# Nanobody design review: Carboxypeptidase-like regulatory domain-containing protein

The target was the Carboxypeptidase-like regulatory domain-containing protein from Bacteroidaceae.

Target sequence: MECKRIIAGLFIYAGFASSVFSQTTGKIVDANLHPVEGATIVMQLPDSTYLDATISAADGTFMLEPEPENYQLIVQHLLYQTRQVKGQARDAGVITLESKDYNLDEVVIEPRI

Starting nanobody sequence: QWQLVESGGGLVQAGGSLRLSCTASGFTVSRVLVAWYRQTAGNEREWVAFIIPSGSIVYAKSVKGRFTISRDNAKNTVYLQMNSLKPEDTAVYYCATILIDRRRGAEEHWGQGTPVTVSS

Predicted complex (target, then binder):
């Protein structure tokens, strides 16, 4: 008898009617404290075991379902340097990203939506 | 397996237009950031434009008003419409994203590049 264990890719998405009481949250900003949308946040145990991942929202906020006692987050964005932060609280706080190789003062933001 | 494939590059006269395509396989372009970069010989890759899941778009100053990025979710494709091309736009154009690998976390993925030559 073959029993397939289906591990659905975990997406944090507005379409779920989810009431999560145990979660880890935070906010991604640039050096000027402006929110960074579209950053990927990967949550791992301290030994680098993958737990969860999400993408920051328009206001820079993110939510991860696990609430491990200790964790690390790897935060990546193609326009910013990768940052790793350690945490042990449900609120990961504000995570600041530094720009890679372009001048943000010269970038024009197109309207969203 | 995850893949990005660029197409649409070629030779064009200054003032002309090209549309580049970046087609994804194995993941959905509307759920990730997709960026265009370009590289001239002997230089590092230069950021050009990106589109994020919400649909927000950002352009580099050097291309604003001449280039337009867009996304066709039905074709799982991101486009770069390049108008009013100049010789300094000559480069190999790459699309790129960050994808989540459950074993290794988030990793950068790049297409193979499509060359664009703008002749005077």
């Amino acid at each position: 008898m073959e029993c397939k264990r289906i591990i659905a890719g975990l997406f944090i998405y507005a379409g779920f009617a989810s009431s999560v009481f145990s979660q880890t949250t935070g906010k991604i900003v640039d050096a000027n404290l402006h929110p960074v949308e579209g950053a990927t946040i990967v949550m791992q145990l301290p030994d680098s075991t993958y737990l969860d991942a999400t993408i920051s929202a328009a206001d820079g906020t993110f939510m991860l379902e696990p609430e491990p006692e200790n964790y690390q987050l790897i935060v990546q964005h193609l326009l910013y340097q990768t940052r790793q932060v350690k945490g042990q609280a449900r609120d990961a706080g504000v995570i600041t990203l530094e720009s890679k190789d372009y001048n943000l003062d010269e970038v024009v933001i197109e309207p969203r939506i | 397996q995850w893949q990005l494939v660029e197409s649409g590059g070629g030779l064009v006269q200054a003032g002309g237009s090209l549309r580049l395509s970046c087609t994804a396989s194995g993941f959905t372009v509307s759920r990730v950031l997709v960026a265009w970069y370009r590289q001239t010989a002997g230089n590092e890759r230069e950021w050009v434009a990106f589109i994020i899941p919400s649909g927000s778009i950002v352009y580099a100053k050097s291309v604003k008003g001449r280039f337009t990025i867009s996304r066709d979710n039905a074709k799982n494709t991101v486009y770069l419409q390049m108008n009013s091309l100049k010789p300094e736009d000559t480069a190999v154009y790459y699309c790129a994203t960050i994808l989540i690998d459950r074993r290794r976390g988030a990793e950068e993925h790049w297409g193979q590049g499509t060359p664009v030559t703008v002749s005077s």

Every structure and effect described here was computed, and none was confirmed by experiment.

## The CDR3 loop

The first candidate carried I100G in the binder's CDR3 (numbering is sequential along each chain), and it was predicted to lose affinity relative to the starting design, the initial reference. Neither could be placed on the target with confidence, so contacts could not explain the loss. The reference kept I100.

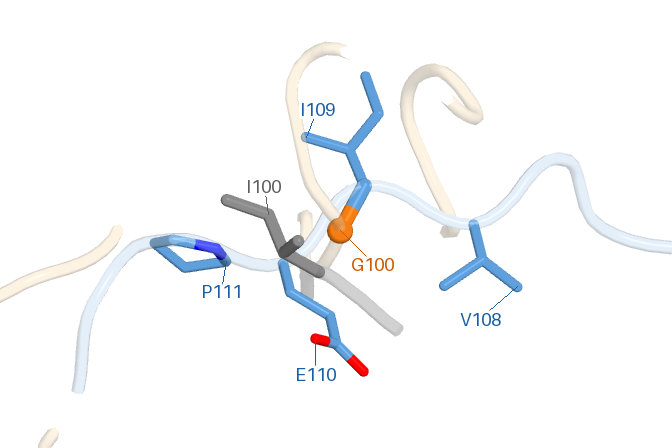
I100G near target V108, I109, E110 and P111, with the old binder laid onto the new pose, the old side chain gray, the new one orange and target residues blue. Each close-up shows one of several predicted models, with close polar atoms joined by dashes; the text follows the consensus of the predictions, so the two can differ.

R102Y, in the same loop, appeared to have little effect on predicted binding. Exchanging a positive side chain for an aromatic one left the binding mode as uncertain as before, and the mutation was not retained.

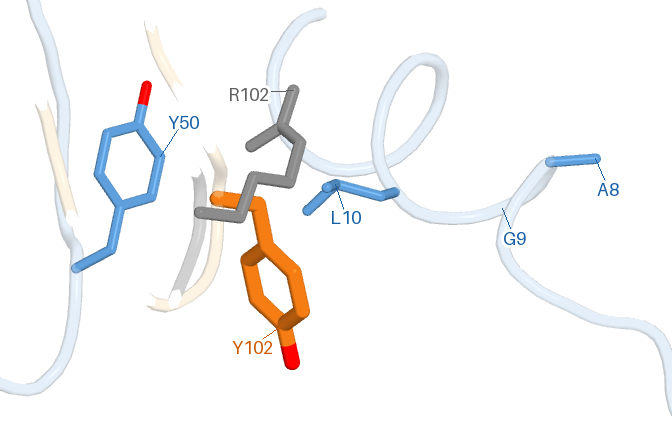
R102Y with target A8, G9, L10 and Y50.

## CDR2 at position 52

The model suggested that I52Y left affinity higher than before. The binder now adopted a confident pose, with Y52 lying against target E37 and H77. A broad aromatic ring plausibly covered these polar side chains better than a branched aliphatic one, though there was no reliable earlier pose for comparison. This candidate became the reference.

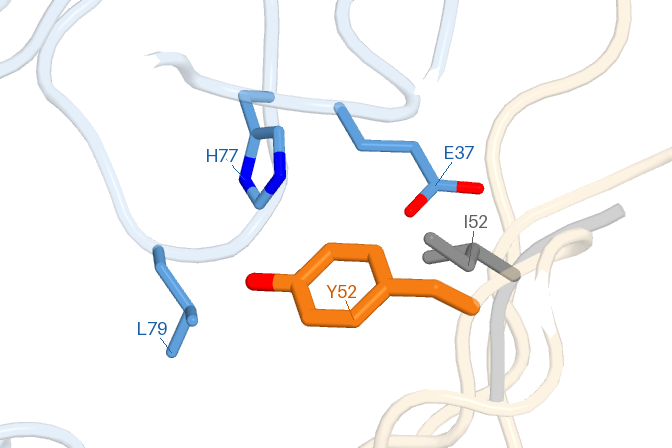
I52Y with target E37, H77 and L79.

## CDR3 and the surface around target T40 and L78

The binder with R103M was a comparable hit to the reference in the prediction. Neither arginine nor methionine made a lasting contact with the target, consistent with a position that contributed little to the interface. R103 stayed.

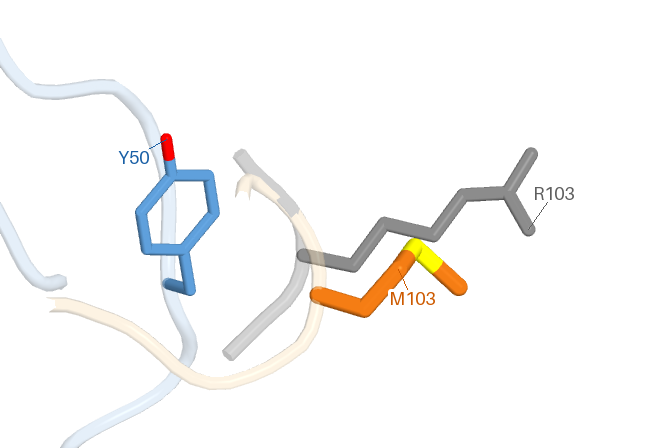
R103M with target Y50.

For the I98Y candidate, modelled binding was weaker than that of the reference. Binder I98 had nestled among target T40, Q76, H77 and L78, whereas the tyrosine variant could not be placed reliably. The longer, hydroxyl-bearing ring may have been too large for this site, and I98 was kept.

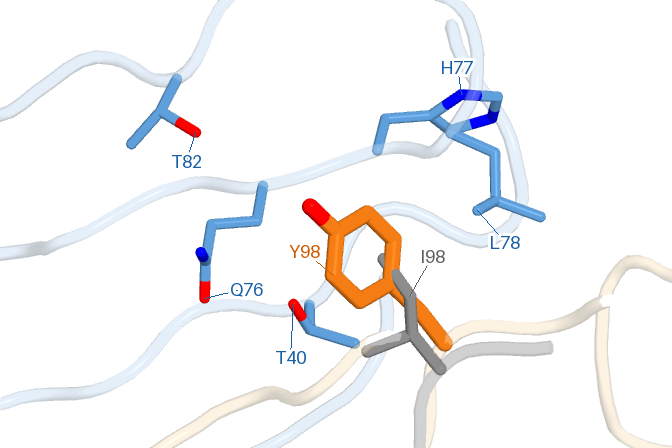
I98Y with target T40, Q76, H77, L78 and T82.

The I100L candidate was expected to lose affinity. In the reference, I100 rested on the target's strand residues T40, A53, T54 and I55, but with leucine the pose became uncertain. Since leucine matches isoleucine in size and hydrophobicity, and glycine had also fared worse, the position seemed to need isoleucine's particular branched shape. The mutation was dropped.

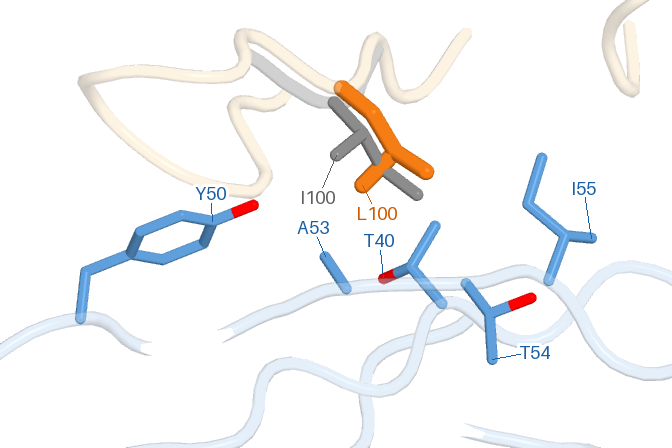
I100L with target T40, Y50, A53, T54 and I55.

E108I, toward the end of CDR3, appeared to impair predicted binding. E108 had packed against target L78, which isoleucine only grazed. Binder Y52 gained a hydrogen bond to target H77, but binder L33 lost its packing on H77, and binder Y37 lost its hydrogen bond to the L78 backbone. Added hydrophobicity did not yield better packing here, and removing a negative charge near target K100 may also have mattered. E108 was retained.

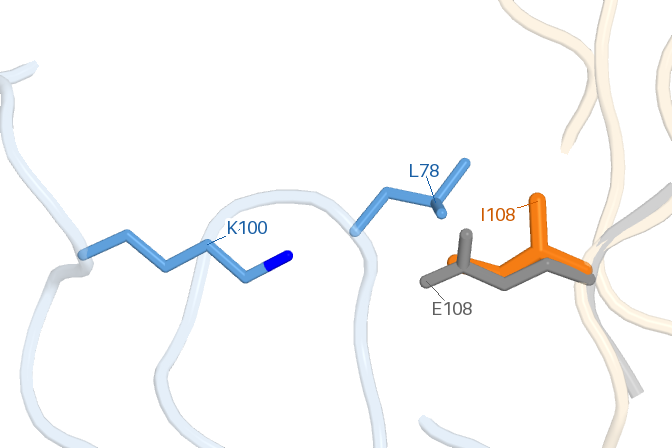
E108I with target L78 and K100.

## CDR2 and the base of CDR3

The model suggested that S56R, in CDR2, left affinity far higher than before. Serine had only brushed target I109 and E110, and arginine made similarly faint contact with target E37. A positive charge may have suited these acidic surroundings, but no salt bridge was seen, and the contacts did not explain so large a gain. The reference now carried I52Y+S56R.

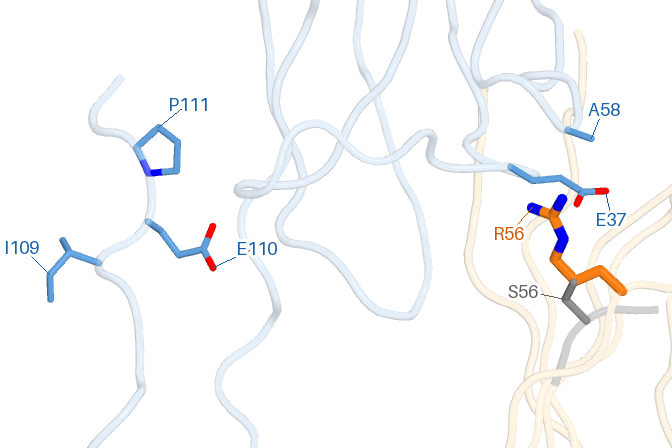
S56R with target E37, A58, I109, E110 and P111.

With A96F at the base of CDR3, the binder was a far weaker predicted hit than the reference. Alanine had lightly touched target L78; phenylalanine found no steady contact, and the pose shifted. Binder R56, V58 and K64 picked up packing on target V108, E106 and V107, respectively. Meanwhile, binder L33 left target H77, binder I98 left target Q76, and binder Y37 lost its bond to the L78 backbone. The bulky ring probably disturbed the original fit, and A96 was kept.

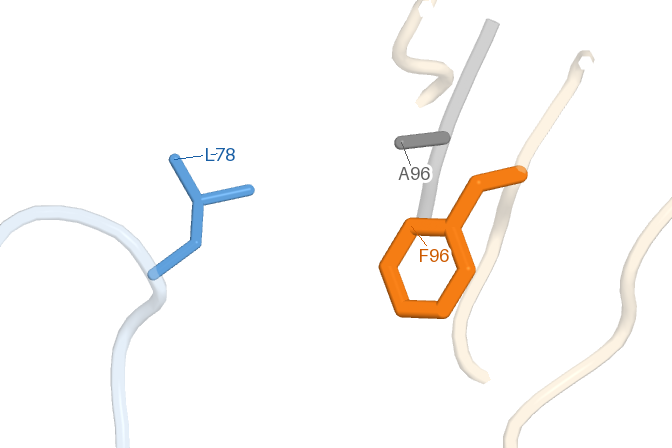
A96F with target L78.

Computed binding for S54K, in CDR2, was far weaker than that of the reference. S54 had hydrogen-bonded to target E37 through both its backbone and its side chain. Lysine held no stable contact, and binder Y52 stopped packing on target H77. A charge complementary to E37 apparently could not replace the close geometry of a small hydroxyl, so S54 stayed.

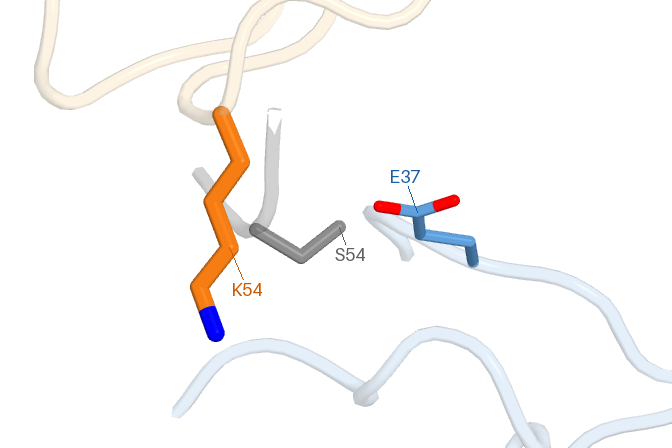
S54K with target E37.

The Y52S candidate was predicted to suffer a large loss of affinity. Tyrosine had packed against target E37 and H77 and hydrogen-bonded to H77. Serine still touched E37 and formed a hydrogen bond with it, but no longer reached H77, and binder F50 lost contact with target L78. The ring's reach to H77 therefore seemed to be much of its value. Y52 was retained.

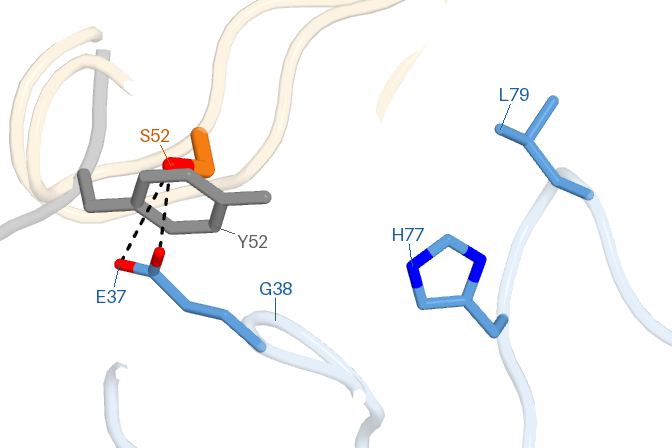
Y52S with target E37, G38, H77 and L79.

S54H appeared to impair modelled binding severely. Histidine barely reached target E37 and reproduced none of serine's hydrogen bonding, while binder Y52 lost its packing on target H77 and binder I98 lost its packing on target T40. As with lysine, a larger polar residue seemed unable to sit where serine had. The reference was unchanged.

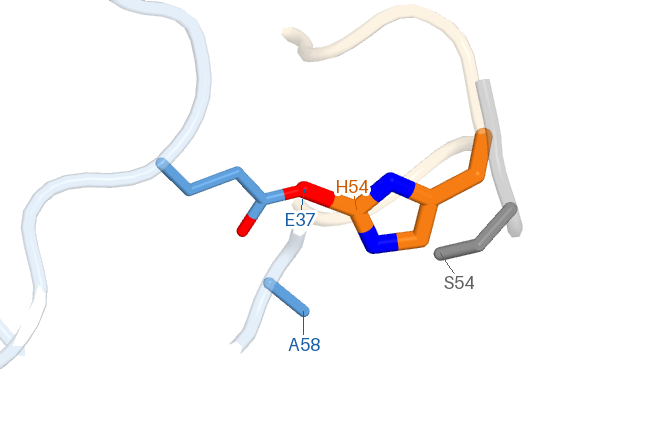
S54H with target E37 and A58.

According to the model, T97H at the base of CDR3 left affinity far lower than before. Threonine had made only glancing contact with target L78, and the histidine variant had no dependable pose. So slight a contact hardly accounted for the loss; T97 may instead have supported the loop conformation that presented binder I98. It was kept.

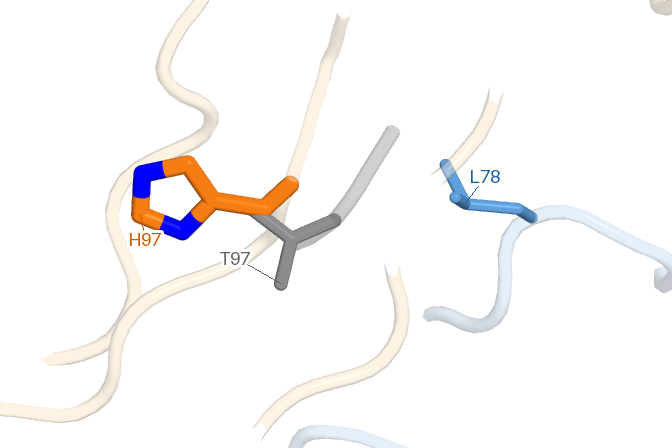
T97H with target L78.

## Binder position 50 and the CDR3 contacts

The binder with F50L, in CDR2, was a stronger predicted hit than the reference. Phenylalanine had lain against target L78 and L79, whereas leucine engaged only L79. The reduced contact did not itself explain the gain, though a smaller hydrophobic side chain may have let the neighboring residues settle more comfortably. F50L joined I52Y+S56R in the reference.

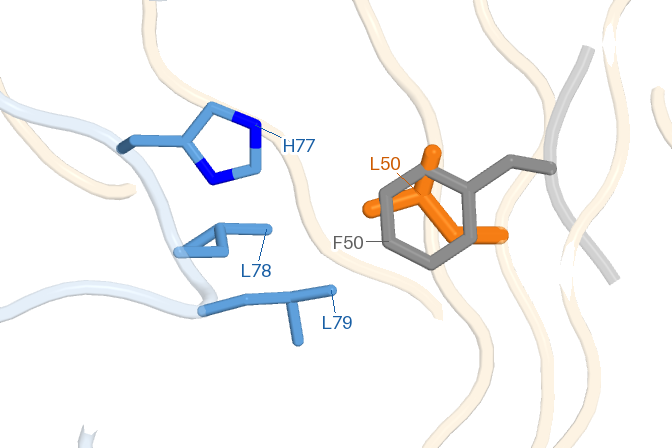
F50L with target H77, L78 and L79.

For A106Y, in CDR3, computed binding was weaker than that of the new reference. Alanine had sat against target T40, and tyrosine traded this for packing on target V42 and Q76 and a hydrogen bond to Q76. Those additions apparently did not make up for the lost fit at T40 or the cost of housing a large ring. A106 stayed.

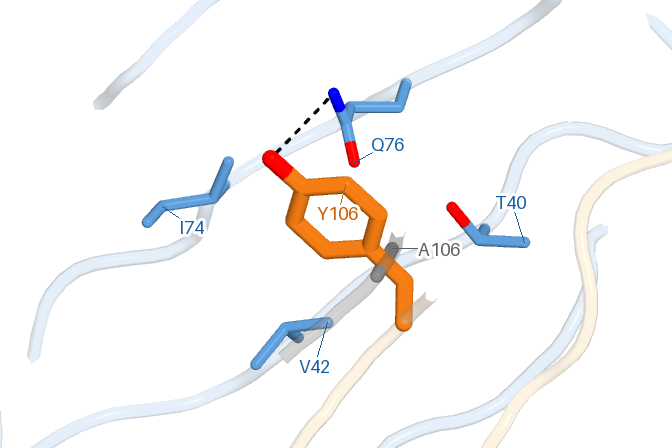
A106Y with target T40, V42, I74 and Q76.

The I98F candidate was expected to lose a great deal of affinity. Phenylalanine contacted the same target residues as isoleucine, namely T40, Q76, H77 and L78, while binder R102 exchanged packing on target Y50 for a hydrogen bond from its own backbone. These changes did not readily explain the size of the loss. Taken with I98Y, the result suggested that an aromatic ring fitted poorly here with or without a hydroxyl, and I98 was retained.

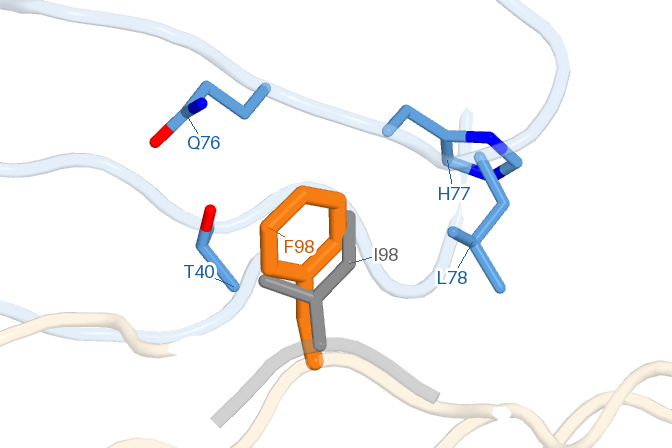
I98F with target T40, Q76, H77 and L78.

R102K appeared to leave predicted binding about where it was. Lysine leaned on target Y50 as arginine had, suggesting that the contact did not depend on the guanidinium group. The reference kept R102.

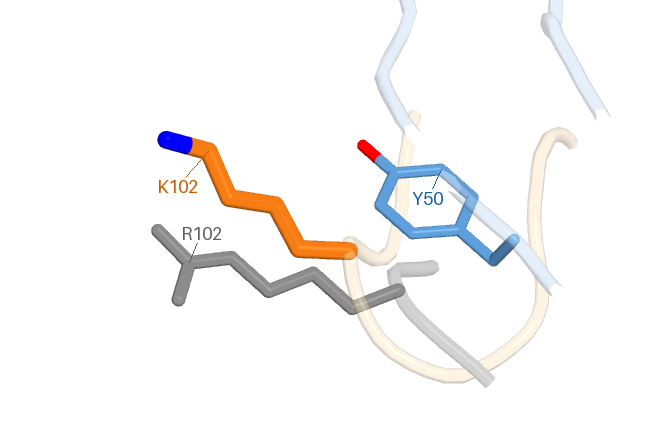
R102K with target Y50.

The model suggested that L50W left affinity far lower than before. Tryptophan preserved the contact with target L79, but binder L33 lost its packing on target G38, and binder Y52 lost its hydrogen bond to target H77. Leucine had now outperformed both aromatic residues, consistent with bulk at this position crowding its neighbors. The mutation was not carried forward.

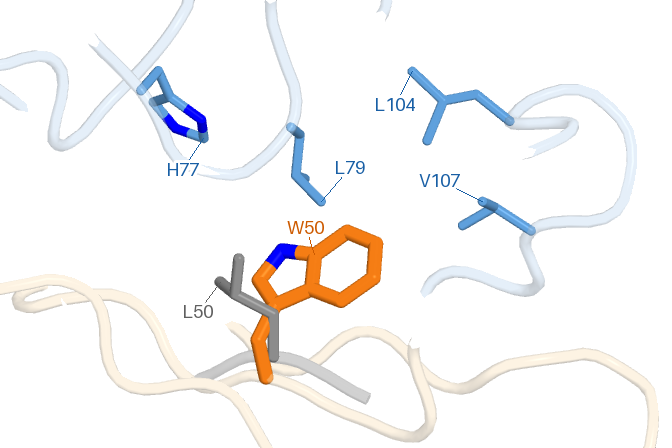
L50W with target H77, L79, L104 and V107.

## The interface as a whole

The best design was F50L+I52Y+S56R. It had a confidently modelled interface and was predicted to bind far better than the starting nanobody.

Final sequence: QWQLVESGGGLVQAGGSLRLSCTASGFTVSRVLVAWYRQTAGNEREWVALIYPSGRIVYAKSVKGRFTISRDNAKNTVYLQMNSLKPEDTAVYYCATILIDRRRGAEEHWGQGTPVTVSS

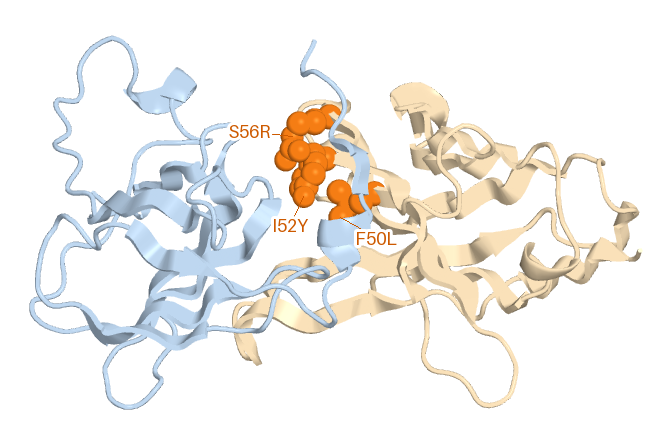
The final complex, with the target pale blue, the binder pale orange and the side chains that differ from the start shown as orange spheres.

The predictions favored a binder that surrounded the target's H77, L78 and L79 loop with well-fitted, largely hydrophobic side chains. Binder L33 covered target G38, H77 and L78, framework Y37 hydrogen-bonded to the L78 backbone, and binder W47 and L50 met L79. Binder E108 combined packing on L78 with a salt bridge to target K100. Framework E44 sat near the like-charged target D101, a possible repulsion that no candidate tested.

In CDR2, the predictions favored tyrosine at 52 to span target E37 and H77, a small serine at 54 to hydrogen-bond with E37, and arginine at 56, although its mechanism remained unclear. In CDR3, they preferred isoleucine at both 98 and 100 and alanine at 106, all against the surface around target T40. Binder positions 102 and 103 tolerated the substitutions tried, without benefit.

The predictions disfavored aromatic bulk at binder positions 50, 96, 97, 98 and 106, larger residues at 54, and isoleucine in place of E108. New contacts alone were a poor guide, since several candidates gained some while losing predicted affinity. The more consistent warning sign was a loosened hold by binder L33, Y37 or Y52 around target H77 and L78.